The starting design was an 88-residue minibinder modelled against a YtzH-like protein from an unclassified Bacillus.

Target sequence: MNKHKKESTTYWWIPFCFKIRDSWKGCMKMPLNQQNQMNLLKDILNNHQTDCCGSVSECEQLERLVKSLMINSEVDHNVKNLLQEIYDYSQTGAQTGNLDDHIMSNQQKLSEWVSDIDQYS

Starting design: NENAEAKAMHRALQSLLLELIDVANYSDDVEKMEELIEEVEEFLPKLKEMMGNGPPISSTMIKNTELFVKLAGQVIEKLEAEEAAEAQ

Structure prediction before any mutation:
Amino acid sequence: MNKHKKESTTYWWIPFCFKIRDSWKGCMKMPLNQQNQMNLLKDILNNHQTDCCGSVSECEQLERLVKSLMINSEVDHNVKNLLQEIYDYSQTGAQTGNLDDHIMSNQQKLSEWVSDIDQYS
Amino acid sequence: NENAEAKAMHRALQSLLLELIDVANYSDDVEKMEELIEEVEEFLPKLKEMMGNGPPISSTMIKNTELFVKLAGQVIEKLEAEEAAEAQ
């Protein structure tokens, strides 16, 4: 099975794996376009802003989703700056002892992030 | 009331999609992916029925969800085809 090992544990599809052309390691497996992932991100941020509630698990998953978008070269540079702020928000949310307070203190930023992402879409 | 139920169902959908993305991006667990797809497909018609009384979730998110399910199914088909080809 000379084909074995490349599909055994992780399998990534990221166009930007060209630096490692002989290997698809480090590529995302699911070929979701960035717009689909952005739409989910905006939807969740909107719910945080309006409902002021979430979960630590959700923040951990948001952190990974945002990181995936930050490394995607099809994402606009201005959006990547916003994604850095959203990444920090998600990381803090995953680590905080009071997530509701964290969300509430960021409601203005949450609204601005969604609006700014829509502007560059 | 119906608005609270619709919001809860919306948040449940978001959680399912986040997990589907995680498993699809970072795992070879086809069985878990199939389980999550089934949950989304079972959940989505119920959510669409509730949209008639006001927008608990945008039509963009409905289409986005259907595309996530389609793309995840394609990853599964690829993995299964690769296994079948290697077994030949």
């Amino acid at each position: 099975m000379n084909k074995h090992k490349k599909e055994s544990t992780t399998y990534w599809w990221i166009p930007f794996c060209f630096k490692i052309r002989d290997s698809w390691k480090g590529c995302m497996k699911m070929p979701l376009n960035q717009q689909n992932q952005m739409n989910l991100l905006k939807d969740i941020l909107n719910n945080h802003q309006t409902d002021c509630c979430g979960s630590v698990s959700e923040c951990e998953q948001l952190e990974r989703l945002v990181k995936s978008l930050m490394i995607n070269s099809e994402v606009d540079h201005n959006v990547k700056n916003l994604l850095q702020e959203i990444y920090d928000y998600s990381q803090t949310g995953a680590q905080t002892g009071n997530l509701d307070d964290h969300i509430m203190s960021n409601q203005q930023k949450l609204s601005e992030w969604v609006s700014d992402i829509d502007q560059y879409s | 009331n119906e608005n609270a139920e619709a919001k809860a169902m919306h948040r449940a959908l978001q959680s399912l999609l986040l997990e589907l993305i995680d498993v699809a991006n970072y795992s070879d667990d086809v069985e878990k992916m199939e389980e999550l797809i089934e949950e989304v497909e079972e959940f989505l018609p119920k959510l669409k029925e509730m949209m008639g009384n006001g927008p608990p979730i945008s039509s963009t998110m409905i289409k986005n969800t259907e595309l996530f399910v389609k793309l995840a199914g394609q990853v599964i088909e690829k993995l299964e085809a690769e296994e079948a080809a290697e077994a030949q």

Binder helices 1 and 3 lay against a mostly helical site. On helix 1, L17, L18 and I21 covered a hydrophobic patch formed by target L32, L40, I44 and L65. H10 and Q14 hydrogen-bonded to target D43, while R11 and D22 formed salt bridges with target D51 and R64, respectively. Helix 3 contributed M61, N64, L67, F68, L71 and V75, along the target's M30 to D43 stretch. All structures and effects on binding described here were computed, not measured.

## Mutant 1: M61W, N64T

With M61W and N64T, predicted association with the target deteriorated sharply. M61 had rested against target N39, L40 and D43, whereas tryptophan only grazed D43. Threonine lost the hydrogen bonds from N64 to target N36, perhaps because it is too short. The binder shifted, and H10 and Q14 lost hydrogen bonds to target D43.

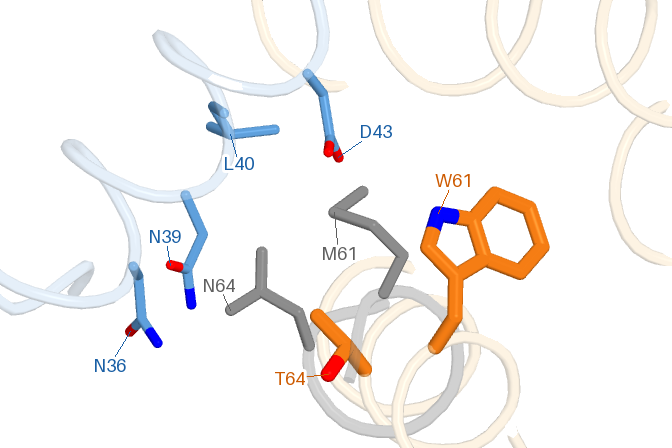
M61W and N64T near target N36, N39, L40 and D43, with old side chains gray, new ones orange and target residues blue. Each close-up shows one of several predicted models, with close polar atoms joined by dashes; the text follows the consensus of the predictions, so the two can differ.

## Mutant 2: L17Q, N25H, S27A, T60V

The binder carrying L17Q, N25H, S27A and T60V was strongly disfavored in the prediction relative to the starting design. It could not be placed reliably on the target. Of the four original residues, only L17 had made firm contact, with target L40, so a polar side chain there was a plausible but unisolated cause.

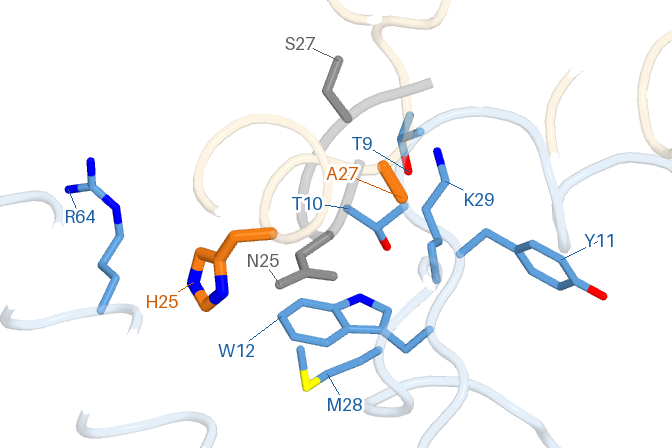
N25H and S27A, overlaid on the earlier pose, near target M28, K29 and R64.

## Mutant 3: A24E, N25R

The computed effect of A24E and N25R on binding was highly unfavorable. A24 had sat against target M30, and N25 had skimmed the same loop. No dependable binding arrangement emerged, possibly because two long, charged side chains fitted poorly there.

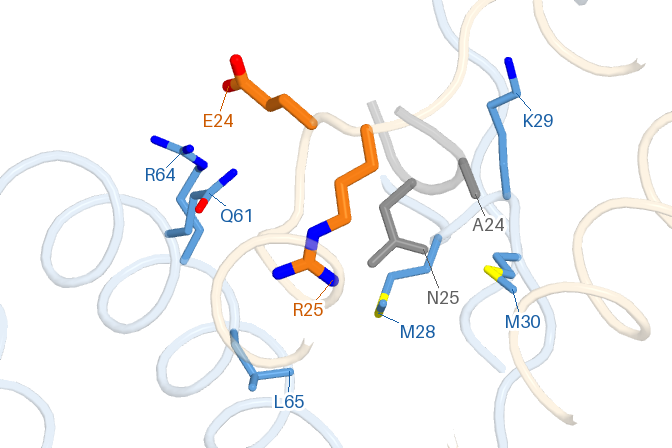
A24E and N25R, overlaid on the earlier pose, near target M28, K29 and M30.

## Mutant 4: Q14R, T60S

In the Q14R, T60S mutant, predicted binding was weaker than in the starting design. Q14 had hydrogen-bonded to target D43 and N47 and packed against I44. Arginine reached instead to target D51 and E58, and the binder moved, separating L17 from target L40. The new salt bridges apparently did not make up for the lost contacts. Position 60 went from faint contact to none that persisted.

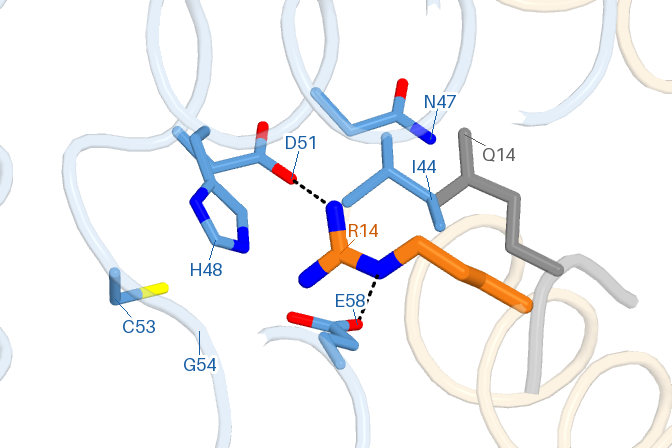
Q14R among target I44, N47, D51 and E58.

## Mutant 5: E19S, N25F

When E19S and N25F were introduced, modelled binding declined steeply, and the binder's placement became uncertain. E19 had only brushed target Q61, and N25 the target's M28 to M30 loop, so the old contacts did not explain the decline.

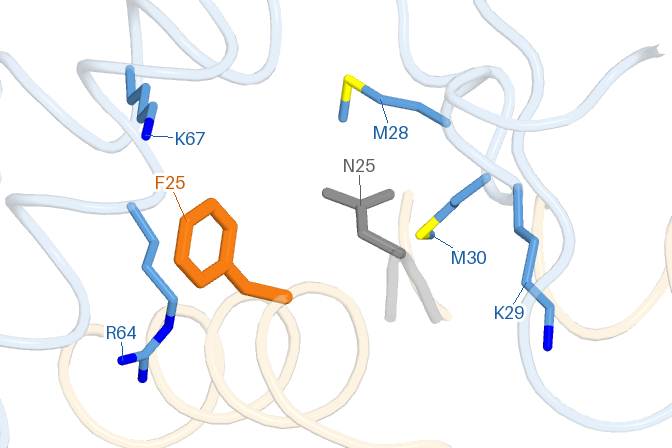
N25F, overlaid on the earlier pose, near target M28, K29 and M30.

## Mutant 6: E19Y, Y26V

With E19Y and Y26V, computed association deteriorated greatly, leaving no trustworthy pose. Y26 had lain against target R64, and valine may have been too small to replace the ring. The contribution of the peripheral E19Y could not be separated.

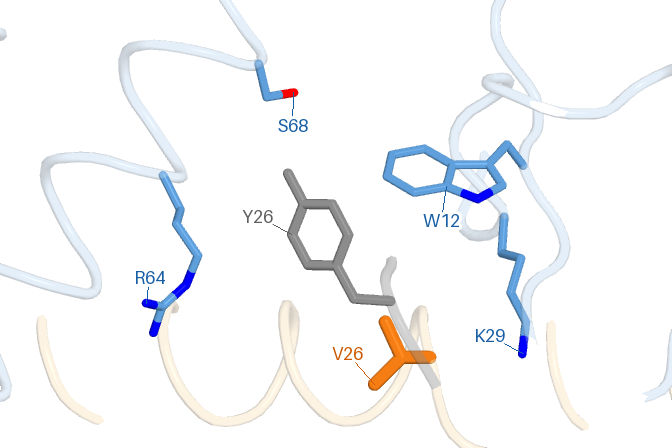
Y26V, overlaid on the earlier pose, near target R64 and S68.

## Mutant 7: R11H, L17Y

For the binder carrying R11H and L17Y, association was predicted to be far less favorable than at the start. Histidine, shorter and mostly uncharged, lost the salt bridge from R11 to target D51. Y17 kept contact with target L40 and hydrogen-bonded to D43, but H10 and Q14 lost bonds to that aspartate as the binder shifted.

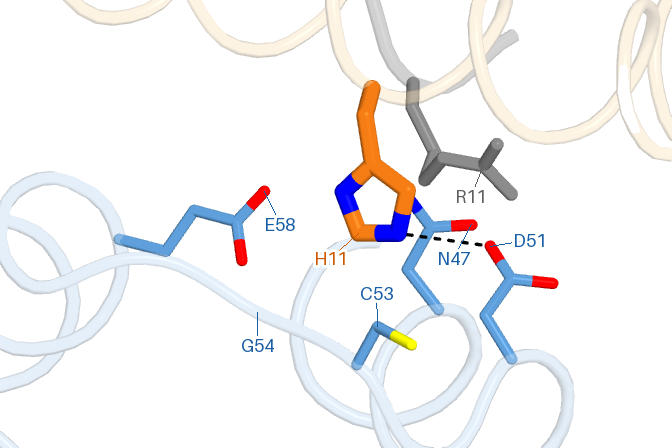
R11H near target N47, D51 and E58.

## Mutant 8: N25Q, V75I

N25Q and V75I had a strongly unfavorable predicted effect on binding. Q25 gained packing against target L32, while I75 kept the valine's contact with target M30 but lost P31. These small changes did not account for so large a drop.

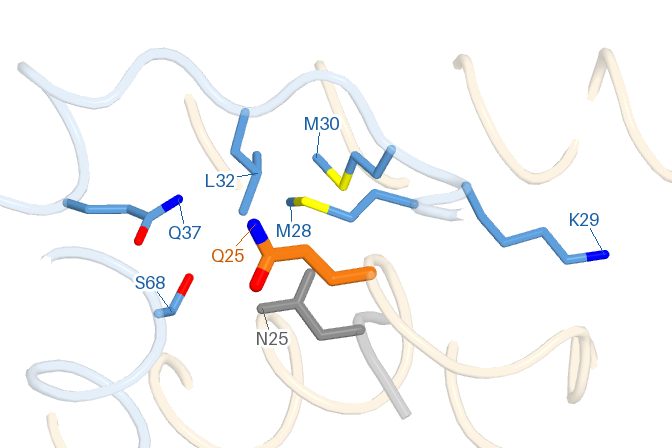
N25Q near target M28, K29, M30 and L32.

## Mutant 9: F68L, L79I

In the F68L, L79I mutant, modelled binding was stronger than in the starting design, making it the best design so far. Leucine retained the phenylalanine's contacts with target L32 and N36 but gave up L40. Position 79 made no lasting target contact with either residue. The smaller side chain at 68 may have let the binder settle into its slightly different pose, although neither substitution was tested alone.

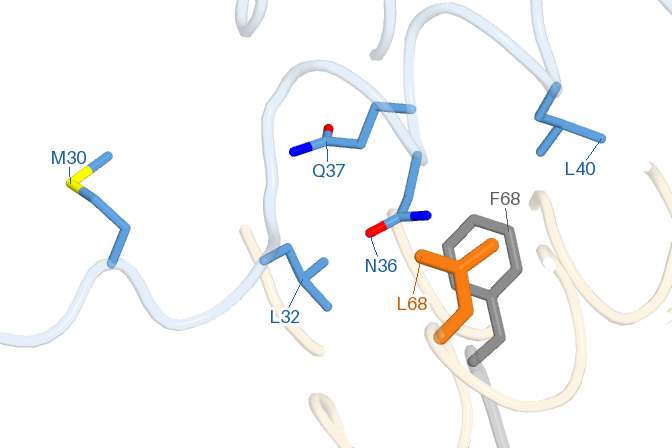
F68L beside target L32, N36 and L40.

## Mutant 10: L18A, E19R, I21L, L67F

When L18A, E19R, I21L and L67F were introduced into the best design so far, predicted binding fell sharply, with no reliable pose. L18 had packed against target L40, I44 and Q61, and I21 against target L32, Q37 and L65. E19 and L67 had been marginal. Truncating L18 probably removed important hydrophobic packing, though the four effects were inseparable.

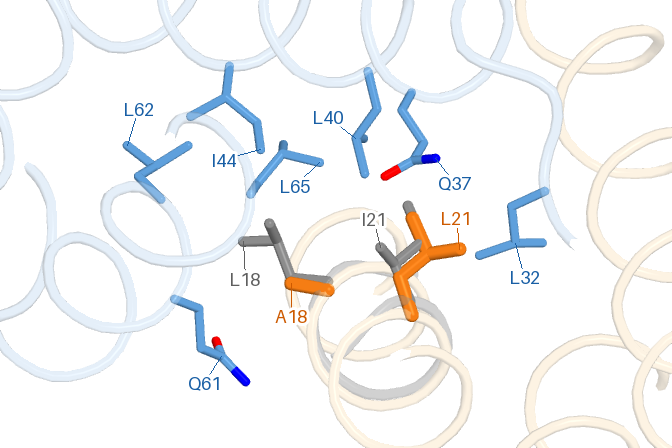
L18A and I21L, overlaid on the earlier pose, near target L32, L40, I44 and L65.

## Mutant 11: I21V, V75N

With I21V and V75N, predicted association improved, and both were carried forward. V21, one carbon smaller, kept target L32 and Q37 but lost L65. N75 lay against target P31, as valine had. The binder shifted again, so the gain may have reflected better overall seating; neither residue added a contact that explained it.

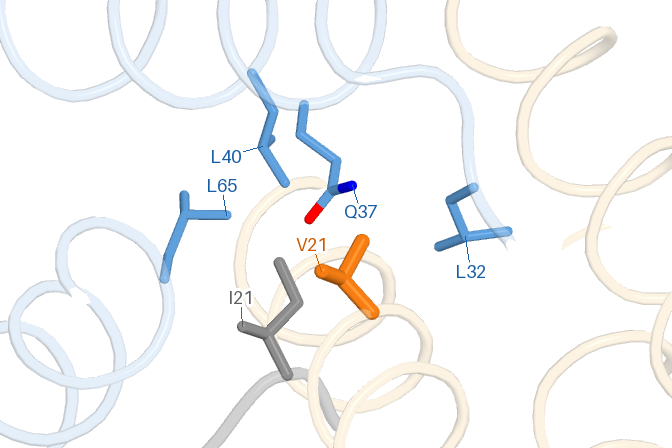
I21V among target L32, Q37, L40 and L65.

## Mutant 12: E19D, N64E

The binder carrying E19D and N64E was computationally disfavored relative to the best design so far. D19 gained a hydrogen bond to target Q61. E64 still bonded to target N36 and N39 but lost the packing and backbone hydrogen bond at N36. Unlike asparagine, a charged glutamate side chain cannot donate a hydrogen bond, which may explain that loss.

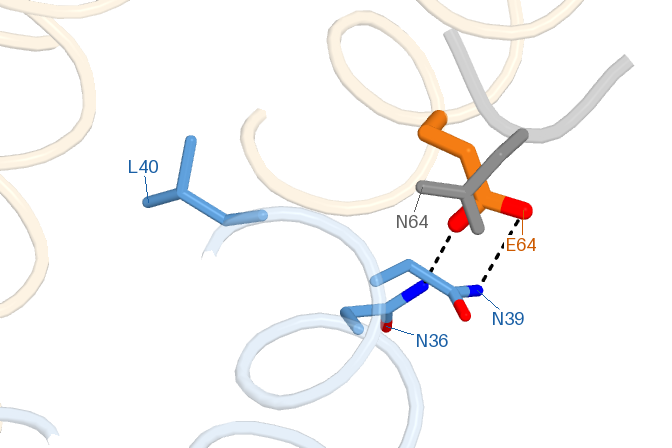
N64E beside target N36, N39 and L40.

## Mutant 13: R11E, Y26F

The modelled effect of R11E and Y26F on binding was severely unfavorable, and no credible pose was found. R11 was by then only loosely near target N47 and D51, but glutamate would put like charges together there. Y26 had packed against target M28 and R64 and hydrogen-bonded to the R64 backbone, presumably through the hydroxyl that phenylalanine lacks. Either change could have contributed.

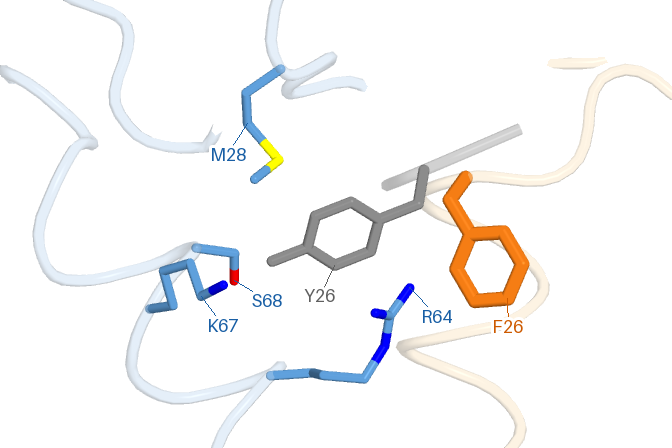
Y26F, overlaid on the earlier pose, near target M28 and R64.

## Mutant 14: M61Y, L71F

In the M61Y, L71F mutant, binding was expected to be weaker than in the best design so far. Y61 retained target D43 but lost L40, while F71 contacted target N33 as leucine had. The binder moved, and L18 also lost target L40. As with M61W, a rigid ring may have suited this site less well than flexible methionine.

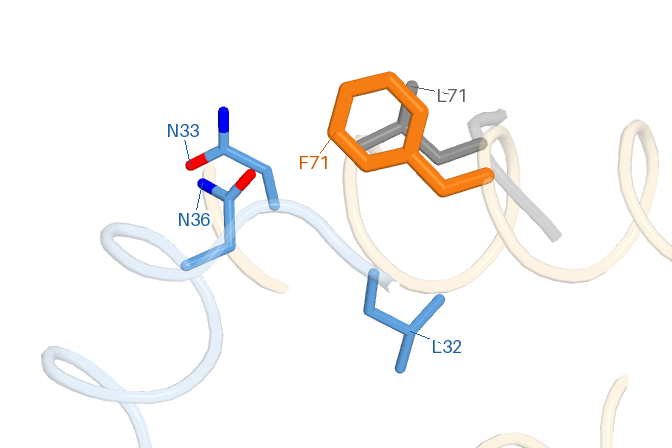
L71F near target L32, N33 and N36.

## Mutant 15: V21T, E86A

When V21T and E86A were introduced, computed binding declined. T21 kept target L32 but lost Q37; in the altered pose, Q14 lost its bond to target N47 and L18 its contact with target L40. Position 86 had no persistent target contact, so the likelier cause was a hydroxyl replacing a methyl group against the hydrophobic patch.

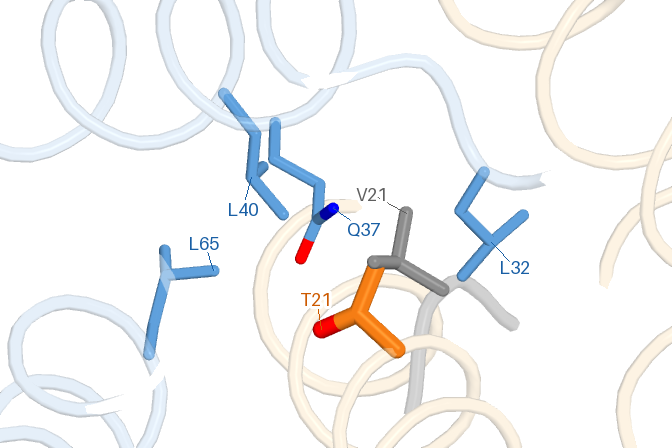
V21T among target L32, Q37, L40 and L65.

## Mutant 16: K7R, Q14N, S15R, L71Q

With K7R, Q14N, S15R and L71Q, modelled association improved, and all four were retained. R7 preserved the lysine's salt bridge with target D51, and R15 formed one with target E58, where serine had only skimmed Q61. N14 gave up target D43, kept N47 and I44, and added L40. Q71 added packing on target L32 and hydrogen bonds to N36 and the N33 backbone.

As the binder shifted, L18 exchanged target L40 for E58 and L62, and H10 lost its bond to target D43. Better matching of charges and amides plausibly helped, but no single substitution could be credited.

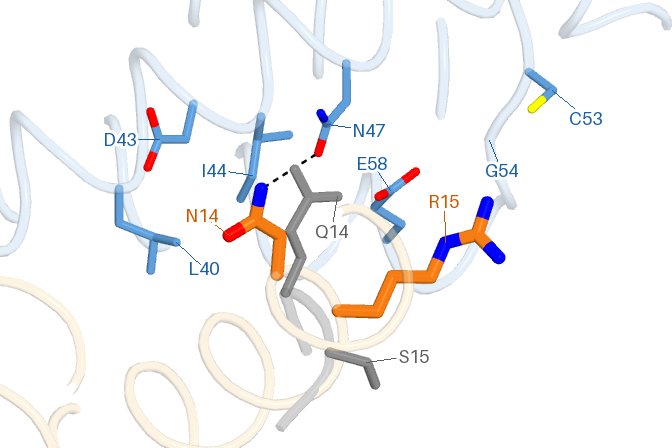
Q14N and S15R near target L40, I44, N47 and E58.

## Mutant 17: L18I, L68F

For the binder carrying L18I and L68F, predicted association was much poorer than for the best design so far. I18 kept target I44, Q61, L62 and L65 but lost E58. The restored F68 added target L32 and Q37 to its contacts, while N64 lost its hold on target N39. Together with mutant 9, this suggested that extra bulk at 68 did not help, although branching at 18 could also have been responsible.

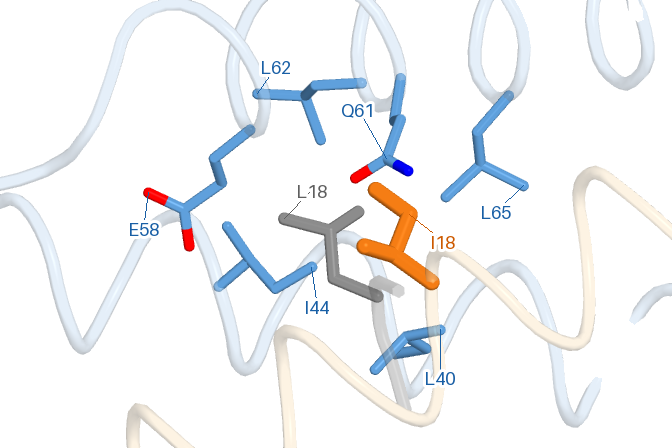
L18I among target I44, E58, Q61, L62 and L65.

## Mutant 18: E19L, V21I, S27A, L67A

The predicted effect of E19L, V21I, S27A and L67A on binding was very unfavorable. I21 regained target L65 but lost L32 and L40, and A67 largely withdrew from target N36. L19 and A27 made only glancing contacts. The binder shifted, restoring hydrogen bonds to target D43 while R11 and N14 lost interactions with target N47. Poorer seating was a possible explanation, with no one substitution isolated.

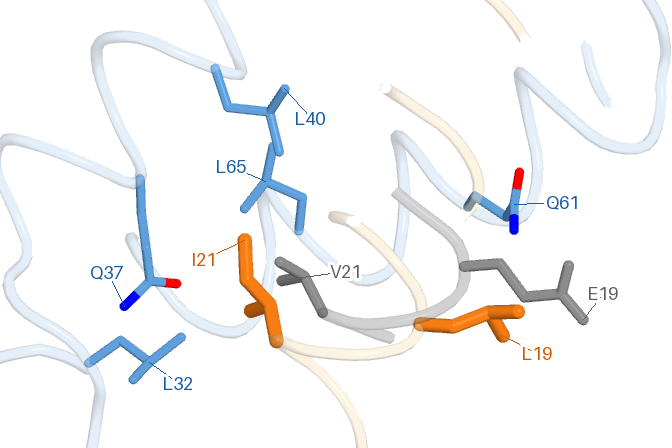
V21I and E19L near target L32, L40, Q61 and L65.

## Final design and preferences of the target

Mutant 16 was the best design overall, with a confidently modelled interface and much better predicted binding than the start. It carried K7R, Q14N, S15R, I21V, F68L, L71Q, V75N and L79I.

Final design: NENAEARAMHRALNRLLLELVDVANYSDDVEKMEELIEEVEEFLPKLKEMMGNGPPISSTMIKNTELLVKQAGQNIEKIEAEEAAEAQ

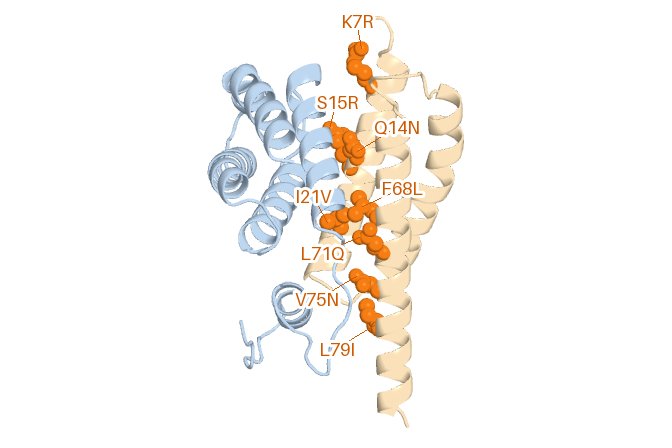
The final complex, with the target pale blue, the binder pale orange and side chains that differ from the start as orange spheres.

Because substitutions were always tested in groups, preferences at single positions remained inferences. The predictions favored moderately sized aliphatic residues in the center: binder L17, L18, V21 and L68 over target L32, L40, I44, L62 and L65. At one end, they favored arginines at binder positions 7, 11 and 15, facing target D51 and E58. At the other, binder D22 and Y26 held target R64 through a salt bridge, ring packing and a backbone hydrogen bond.

The target's polar rim was best matched by neutral amides, with binder N14 bonding to target N47, N25 to Q37, N64 to N36 and N39, Q71 to N33 and N36, and N75 to the M30 backbone.

The predictions disfavored designs with aromatic rings at binder positions 17, 61 or 68, a polar residue at 17 or 21, an acid at 11, or replacements for L18, N25, Y26 or N64. Added bulk, extra contacts and bonds to target D43 did not reliably improve predicted binding.